# Binder mutations at the interface with a Kiloniella STAS domain-containing protein

The target is a STAS domain-containing protein from Kiloniella.

Target sequence: MKLEVSDQTATIELAPSLDIFVAEELLALFVDADNQSLDLNINAQGVEKASTACLQIIHSAAVSCIEADRAFQITEASDALVTAFKDLGLYSKITMRS

Starting minibinder sequence: MEELLALLRAMSRLLHFEEEHKELFKKELRDMAEKSSGEVRRKIEKILEELDKYPDNYTEVIKKAIEEIEN

Folding the sequences together gives this model.
Amino acid sequence: MKLEVSDQTATIELAPSLDIFVAEELLALFVDADNQSLDLNINAQGVEKASTACLQIIHSAAVSCIEADRAFQITEASDALVTAFKDLGLYSKITMRS
Amino acid sequence: MEELLALLRAMSRLLHFEEEHKELFKKELRDMAEKSSGEVRRKIEKILEELDKYPDNYTEVIKKAIEEIEN
Repeated sequence: MKLEVSDQTATIELAPSLDIFVAEELLALFVDADNQSLDLNINAQGVEKASTACLQIIHSAAVSCIEADRAFQITEASDALVTAFKDLGLYSKITMRS
Repeated sequence: MEELLALLRAMSRLLHFEEEHKELFKKELRDMAEKSSGEVRRKIEKILEELDKYPDNYTEVIKKAIEEIEN
């Protein structure tokens, strides 16, 4: 996964499997974007599996953006991924876009 | 042990550790302990005990646990 920066927005295209070992890489990318004070766009088109830890990290990044008055959105998330966020109680504060 | 360290490292660096994250983190640790035995299980059980003892200091408990596993 890479942090792609354009026009003050960091875009991350999520890997197909977001397991616990990917969690560390994902967090490092979010920390990098936060250090640059960037808006955050997360493209979830390819996501097939997601661990609870990765969903928590994504939710935490959304909270960080909100508290810093920066945009946060997840694009192209499947219904299954949206349901996973809801089942864990992590859907609040997350902006989903098609 | 690798899986435990990965979880601890990820959660130790969490930008915001909300109350819902605390409960989910503890659930993840409990689930991992149920699948583990021996030293790994014992370390997880110790971490859970410390988290309950220091509910406002999760990050510090996690960082200490990482140090103990790595050393």

All structures and binding effects described here are computed predictions, not measurements.

## The binder loop and its flanking helices

The first variant, Leu14Ala + Glu18Asp, alters the binder loop, where Leu14 rests on target Ile57 and Ser60, and Glu18 lies near the like-charged target Glu67. Predicted binding stays about level, and the starting design remains the current lead. Neither new residue is placed reliably, so contacts cannot explain the result.

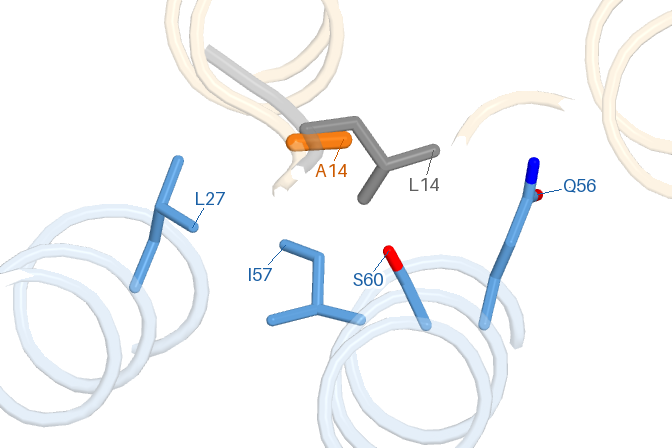
Leu14Ala is shown with the old side chain in gray, the new one in orange, and target Leu27, Gln56, Ile57 and Ser60 in blue. Each close-up shows one of several predicted models, with close polar atoms joined by dashes; the text follows the consensus of the predictions, so the two can differ.

Leu15Ala + Glu28Gln + Thr59Ile replaces a leucine touching target Val31 and Ser64, a glutamate lying against target Thr52 and hydrogen-bonded to the Ala53 backbone, and a threonine outside the interface. Per the model, recognition probably remains intact, and the current lead is kept. Gln28 retains only target Thr52, while Ala15 and Ile59 make no lasting contact. The lost interactions may contribute little in this starting pose.

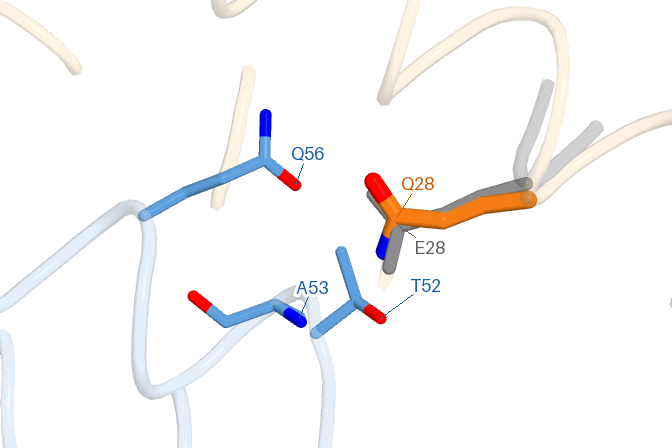
Glu28Gln is shown with target Thr52, Ala53 and Gln56.

Arg13Met + Glu28Lys changes an arginine lying on target Leu27 and the glutamate beside target Thr52 and Ala53. The variant gives a predicted affinity loss. Its pose is uncertain, and the cause cannot be assigned to either mutation.

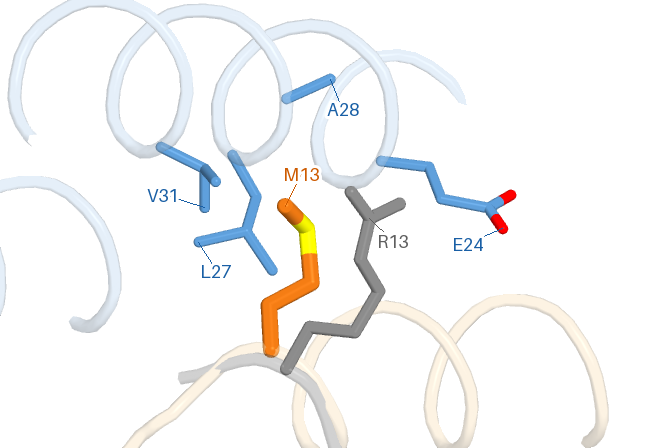
Arg13Met is overlaid on the earlier design's pose, beside target Glu24, Leu27, Ala28 and Val31.

Arg9His + Leu24His + Glu28Trp is evaluated next. Binder Arg9 touches target Glu24, Leu24 sits among target Thr52, Gln56, Leu88 and Leu90, and Glu28 meets target Thr52 and Ala53. This variant is predicted to bind more weakly than the current lead. No reliable pose emerges, so a mismatch between polar histidine and the target leucines is only a possibility.

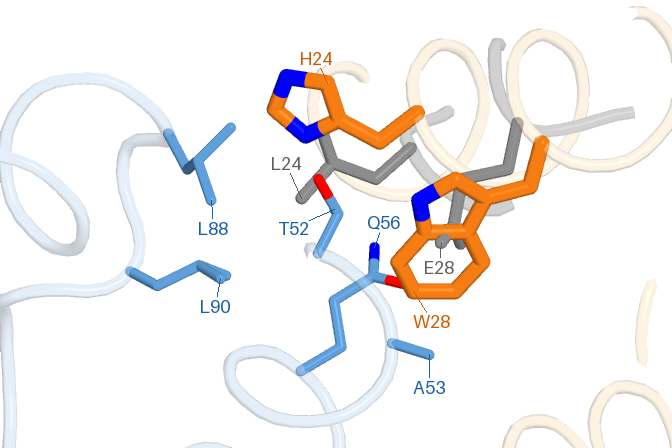
Leu24His + Glu28Trp is shown with target Thr52, Ala53, Gln56, Leu88 and Leu90.

## Binder helix 1 and the target surface from Ile20 to Val63

In Leu7Tyr + Ala10Val + Leu24Val, the original Leu7 touches target Ile20, Ala10 only grazes target Ala23, Leu27 and Ile57, and Leu24 meets target Thr52, Gln56, Leu88 and Leu90. Modelled binding is far stronger than that of the current lead, and all three mutations are carried forward.

Tyr7 keeps target Ile20, adds Ala53 and hydrogen-bonds to Gln56. Val10 settles against target Ala23, Glu24 and Ile57, while Val24 retains target Gln56 and Leu88. Binder Met11 now also reaches target Gln56. Better filling by helix 1 and less bulk on helix 2 plausibly improve the fit, although the individual contributions are unresolved.

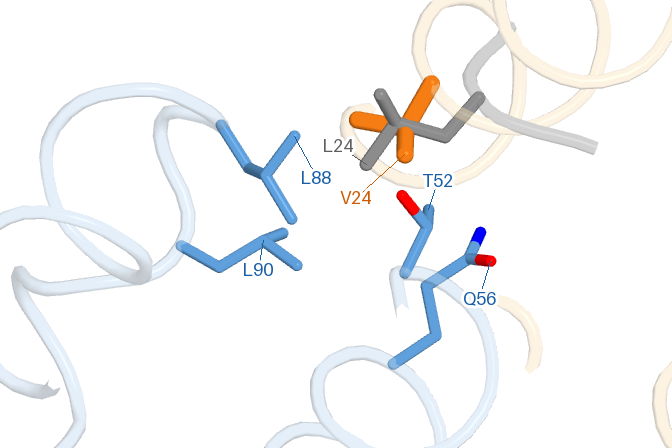
Leu24Val is shown with target Thr52, Gln56, Leu88 and Leu90.

Ala6Leu + Glu18Thr replaces an alanine that scarcely reaches target Ile20 and a glutamate that touches target His59 and Val63 and forms a salt bridge with target Lys93. Predicted binding rises sharply, and this variant becomes the current lead.

Leu6 covers target Ile20 and Phe21, while Thr18 keeps only target Val63. Binder Leu15 gains target Phe30, and binder Val24 gains target Leu90. Added hydrophobic burial may outweigh the loss of the salt bridges from binder Glu18 and Glu20 to target Lys93.

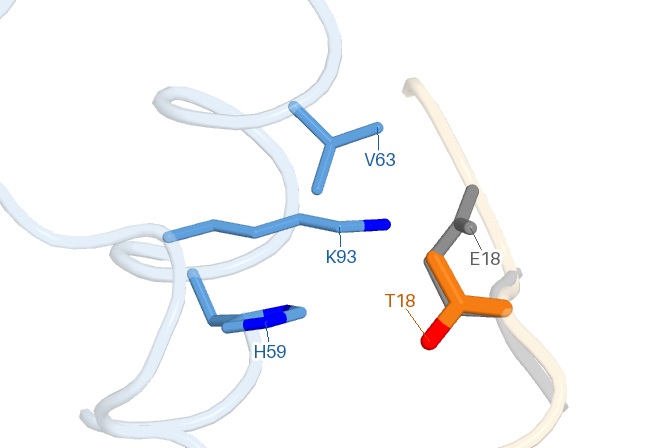
Glu18Thr is shown with target His59, Val63 and Lys93.

Leu15Tyr + His16Phe + Glu20Arg alters the loop and the start of helix 2. Leu15 nestles against target Phe30, Val31, Asp34 and Ser64, His16 lies on target Val63, Ser64 and Glu67, and both backbones hydrogen-bond to target Ser60. Glu20 skims target Gly89 and Leu90. Per the model, recognition is probably much impaired. Tyr15 only brushes target Ser60, Phe16 disengages, and Arg20 touches target Gly89. The larger rings may prevent the loop from seating.

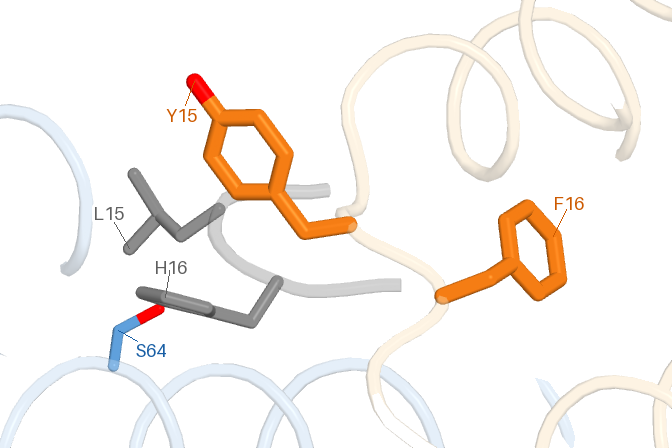
Leu15Tyr + His16Phe is shown near target Ser64, with the old binder overlaid on the new pose.

Glu2Pro + Tyr7Phe + Glu28Asp affects Glu2, marginally touching target Phe21, Tyr7, hydrogen-bonded to target Gln56, and Glu28, now hydrogen-bonded to target Thr52. The result is a large predicted affinity loss. Pro2 makes no stable contact and Phe7 only grazes target Ile20 and Ala53, although Asp28 bonds to target Thr52 and Gln56. Loss of the tyrosine hydroxyl, or a proline-induced change at the helix start, could loosen helix 1.

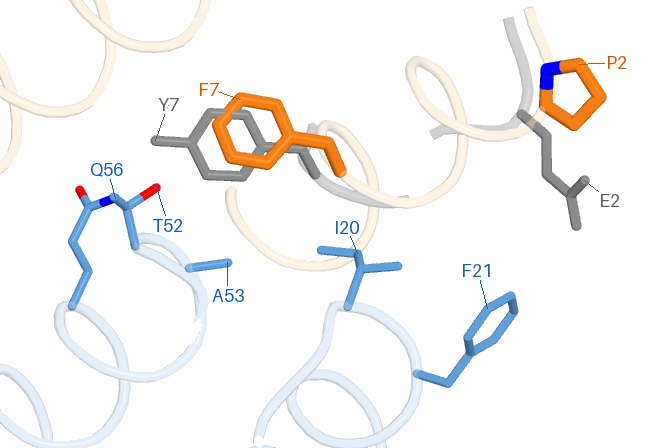
Glu2Pro + Tyr7Phe is shown with target Ile20, Phe21, Thr52, Ala53 and Gln56.

## The target helix around Gln56 and Ser60, and its neighbors

Leu6Ala + His21Asp removes the leucine on target Ile20 and Phe21, and a histidine that hydrogen-bonds to target His59 while touching Gln56, Ser60 and Leu90. This binder is expected to bind far more weakly than the current lead. Ala6 hardly reaches target Ile20, and Asp21 bonds to target Gln56 and His59 but lacks the ring's packing. Hydrogen bonds apparently cannot compensate for the surface lost across the two sites.

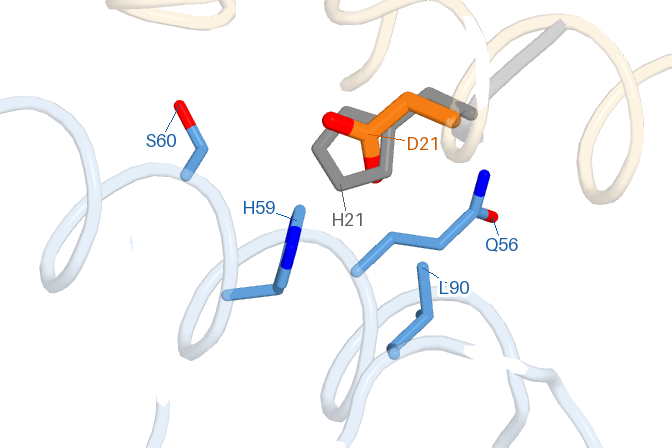
His21Asp is shown with target Gln56, His59, Ser60 and Leu90.

In Arg13Glu + Thr18Phe + Val24Leu, the outgoing Arg13 pairs with target Glu24 and lies on Leu27, Thr18 touches target Val63, and Val24 meets target Gln56, Leu88 and Leu90. Computed binding is far weaker than that of the current lead. Glu13 keeps target Leu27 without the salt bridge, Phe18 finds no steady partner, and Leu24 adds target Thr52. Binder Leu15 leaves target Phe30 and Val31. Charge repulsion and a displaced loop are both plausible causes.

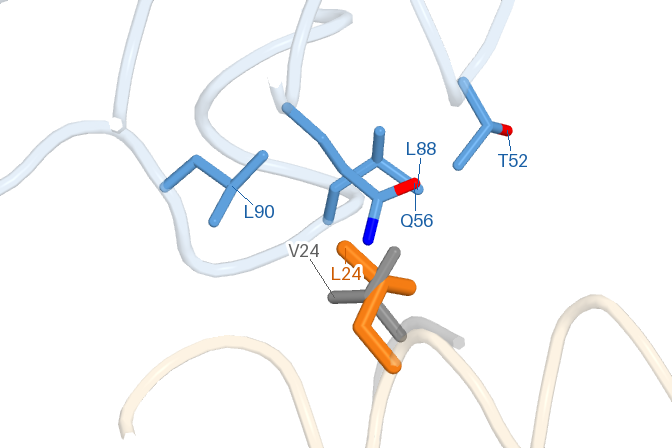
Val24Leu is shown with target Thr52, Gln56, Leu88 and Leu90.

Leu15Lys + Glu28Lys replaces the leucine on target Phe30, Val31, Asp34 and Ser64, and the glutamate bonded to target Thr52. Predicted binding drops steeply. Lys15 forms a salt bridge with target Asp34 but gives up the leucine's contacts, and Lys28 touches target Thr52 without bonding. The new ion pair seems a poor exchange for these interactions.

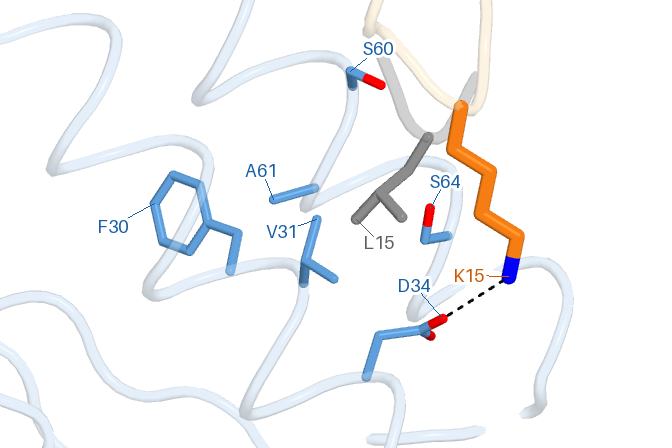
Leu15Lys is shown with target Phe30, Val31, Asp34, Ser60, Ala61 and Ser64.

Tyr7Gly + Glu20Asn removes the tyrosine spanning target Ile20, Ala53 and Gln56, and a glutamate at the fringe of target Gly89 and Leu90. The model indicates that recognition probably suffers greatly. Asn20 hydrogen-bonds to the target Gly89 backbone, but Gly7 keeps only a faint contact with target Ile20. Glycine likely leaves a gap and may destabilize helix 1.

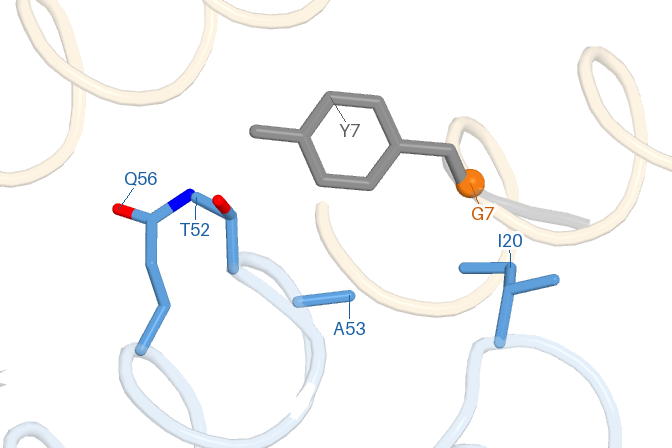
Tyr7Gly is shown with target Ile20, Thr52, Ala53 and Gln56.

His21Gln + Val24Leu changes neighbors that share target Gln56 and Leu90, with His21 also engaging target His59 and Ser60. A large loss of affinity is predicted. Gln21 hydrogen-bonds to target Gln56 and His59 but leaves Ser60 and Leu90, while Leu24 adds target Thr52. Binder Glu3 and Tyr7 both lose target Ile20, suggesting that changes on helix 2 can shift helix 1.

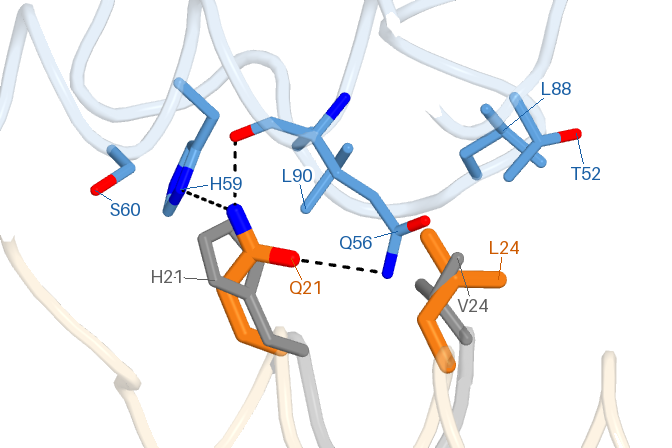
His21Gln + Val24Leu is shown with target Thr52, Gln56, His59, Ser60, Leu88 and Leu90.

Arg13Gln + Leu15Gly + His16Asp replaces the arginine paired with target Glu24 and both loop residues bonded to target Ser60. This binder is modelled as binding far more weakly than the current lead. Gln13 retains only target Leu27, and Gly15 and Asp16 make no persistent contact. The loop probably suffers from losing its hydrophobic anchor, and Asp16 may be repelled by target Glu67.

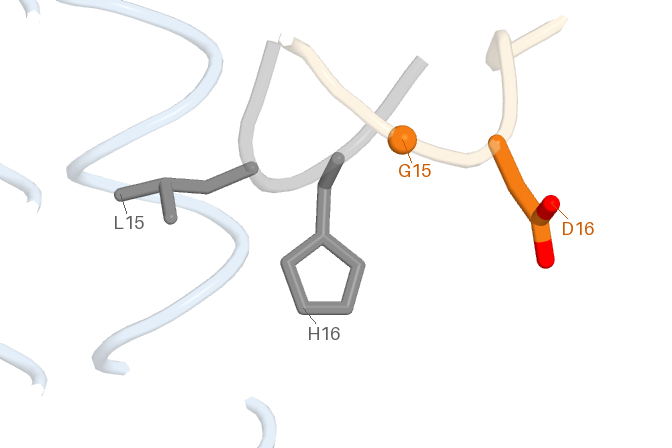
Leu15Gly + His16Asp is shown with the old binder overlaid on the new pose.

## The target surfaces around Thr52 and Leu27

In Tyr7Trp + His16Lys + Glu28Leu, the outgoing Tyr7 and Glu28 hydrogen-bond to target Gln56 and Thr52, respectively, and His16 lies on target Val63, Ser64 and Glu67. Predicted binding is much weaker than that of the current lead. Lys16 preserves the histidine's contacts and adds a salt bridge to target Glu67. Trp7 touches target Ile20, Thr52 and Ala53 without bonding to Gln56, and Leu28 disengages. The lost hydrogen bonds may outweigh the new ion pair.

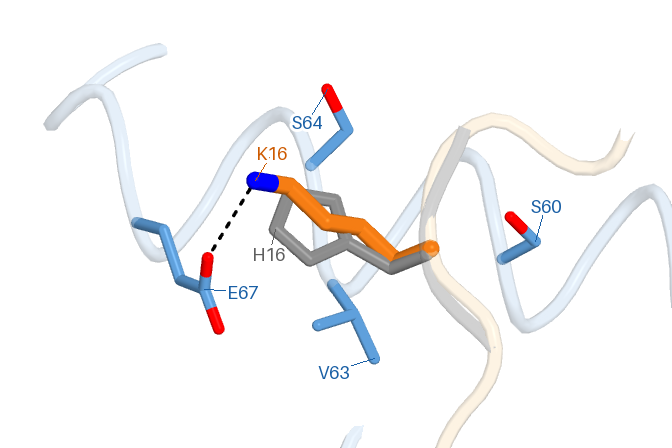
His16Lys is shown with target Ser60, Val63, Ser64 and Glu67.

Val10His + Glu28Ser changes the valine among target Ala23, Glu24, Leu27 and Ile57, and the glutamate on target Thr52. Computed binding falls sharply. His10 bonds to the target Ile20 backbone but loses Ile57, and Ser28 scarcely reaches target Thr52. A polar ring may fit this largely aliphatic site poorly, though the shorter serine could also contribute.

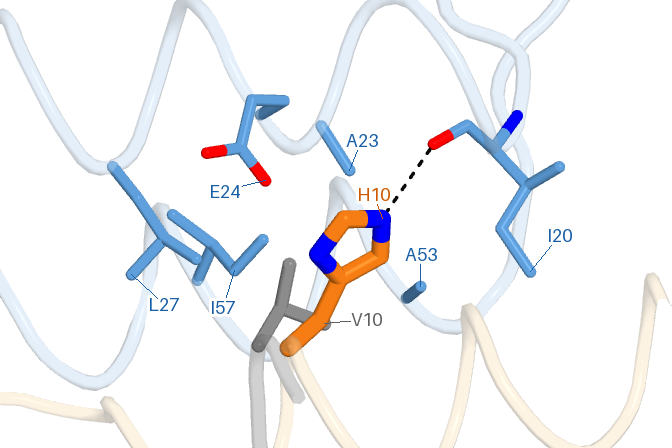
Val10His is shown with target Ile20, Ala23, Glu24, Leu27, Ala53 and Ile57.

Arg13Lys + Val24Leu exchanges the arginine on target Glu24 and Leu27, and the valine on target Gln56, Leu88 and Leu90. Per the model, recognition is probably impaired. Both new residues keep the same partners, including the salt bridge, so local contacts do not explain the decline. A subtle shift is possible, since binder Glu3 loses target Phe21 and binder His21 loses target Ser60.

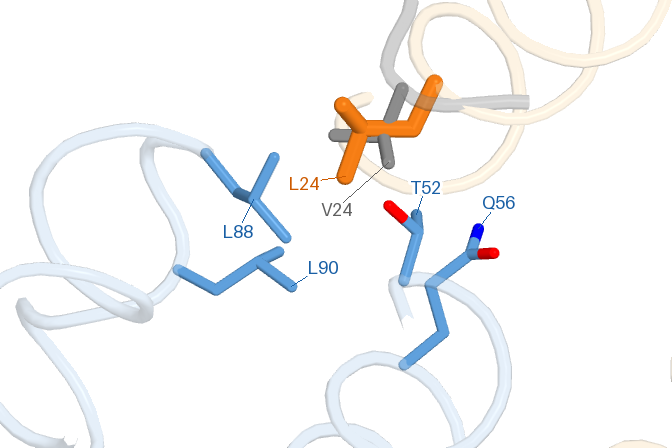
Val24Leu is shown among target Thr52, Gln56, Leu88 and Leu90.

Leu15Tyr + Glu28Leu replaces the leucine on target Phe30, Val31, Asp34 and Ser64, and the glutamate bonded to target Thr52. The variant gives a large predicted affinity loss. Tyr15 keeps only target Val31, and Leu28 touches target Thr52 without a hydrogen bond. Tyrosine again appears too bulky for this site, although its effect is not isolated.

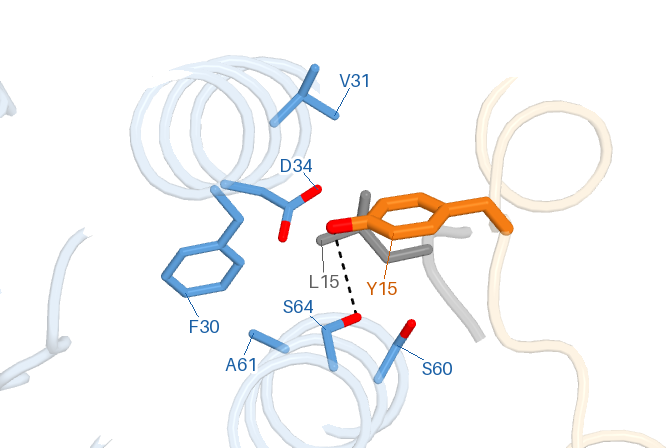
Leu15Tyr is shown with target Phe30, Val31, Asp34, Ser60, Ala61 and Ser64.

## The whole interface

The best design carries Ala6Leu + Leu7Tyr + Ala10Val + Glu18Thr + Leu24Val. It is predicted to bind far more strongly than the starting design, with a confidently modelled interface.

Final sequence: MEELLLYLRVMSRLLHFTEEHKEVFKKELRDMAEKSSGEVRRKIEKILEELDKYPDNYTEVIKKAIEEIEN

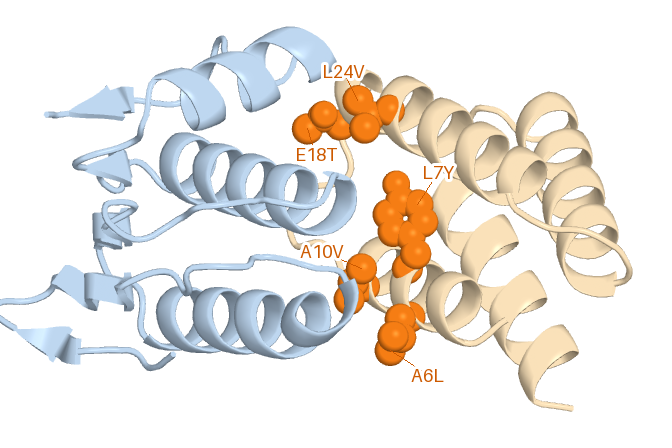
The final complex is shown with the target in pale blue, the binder in pale orange, and side chains that differ from the start as orange spheres.

Because mutations are always tested in combination, preferences at single positions are inferences. On binder helix 1, the predictions favor close hydrophobic packing: leucine at position 6 over target Ile20 and Phe21, tyrosine at 7 to touch target Ile20 and Ala53 and bond to Gln56, and a compact aliphatic residue at 10 against target Ala23, Leu27 and Ile57. Arginine at 13 complements target Glu24.

In the binder loop, they favor leucine at 15 against target Phe30 and Val31, histidine at 16 and a small residue at 18 on target Val63, and backbone bonds to target Ser60. On helix 2, they favor histidine at 21 for both packing and bonding to target His59, valine over leucine at 24 beside target Leu88 and Leu90, and glutamate at 28 to bond to target Thr52.

The predictions disfavor larger aromatics in the loop, glycine or alanine in place of the final design's hydrophobic anchors, and loss of the binder's Tyr7 hydroxyl. They also disfavor new hydrogen bonds or salt bridges gained at the cost of close packing.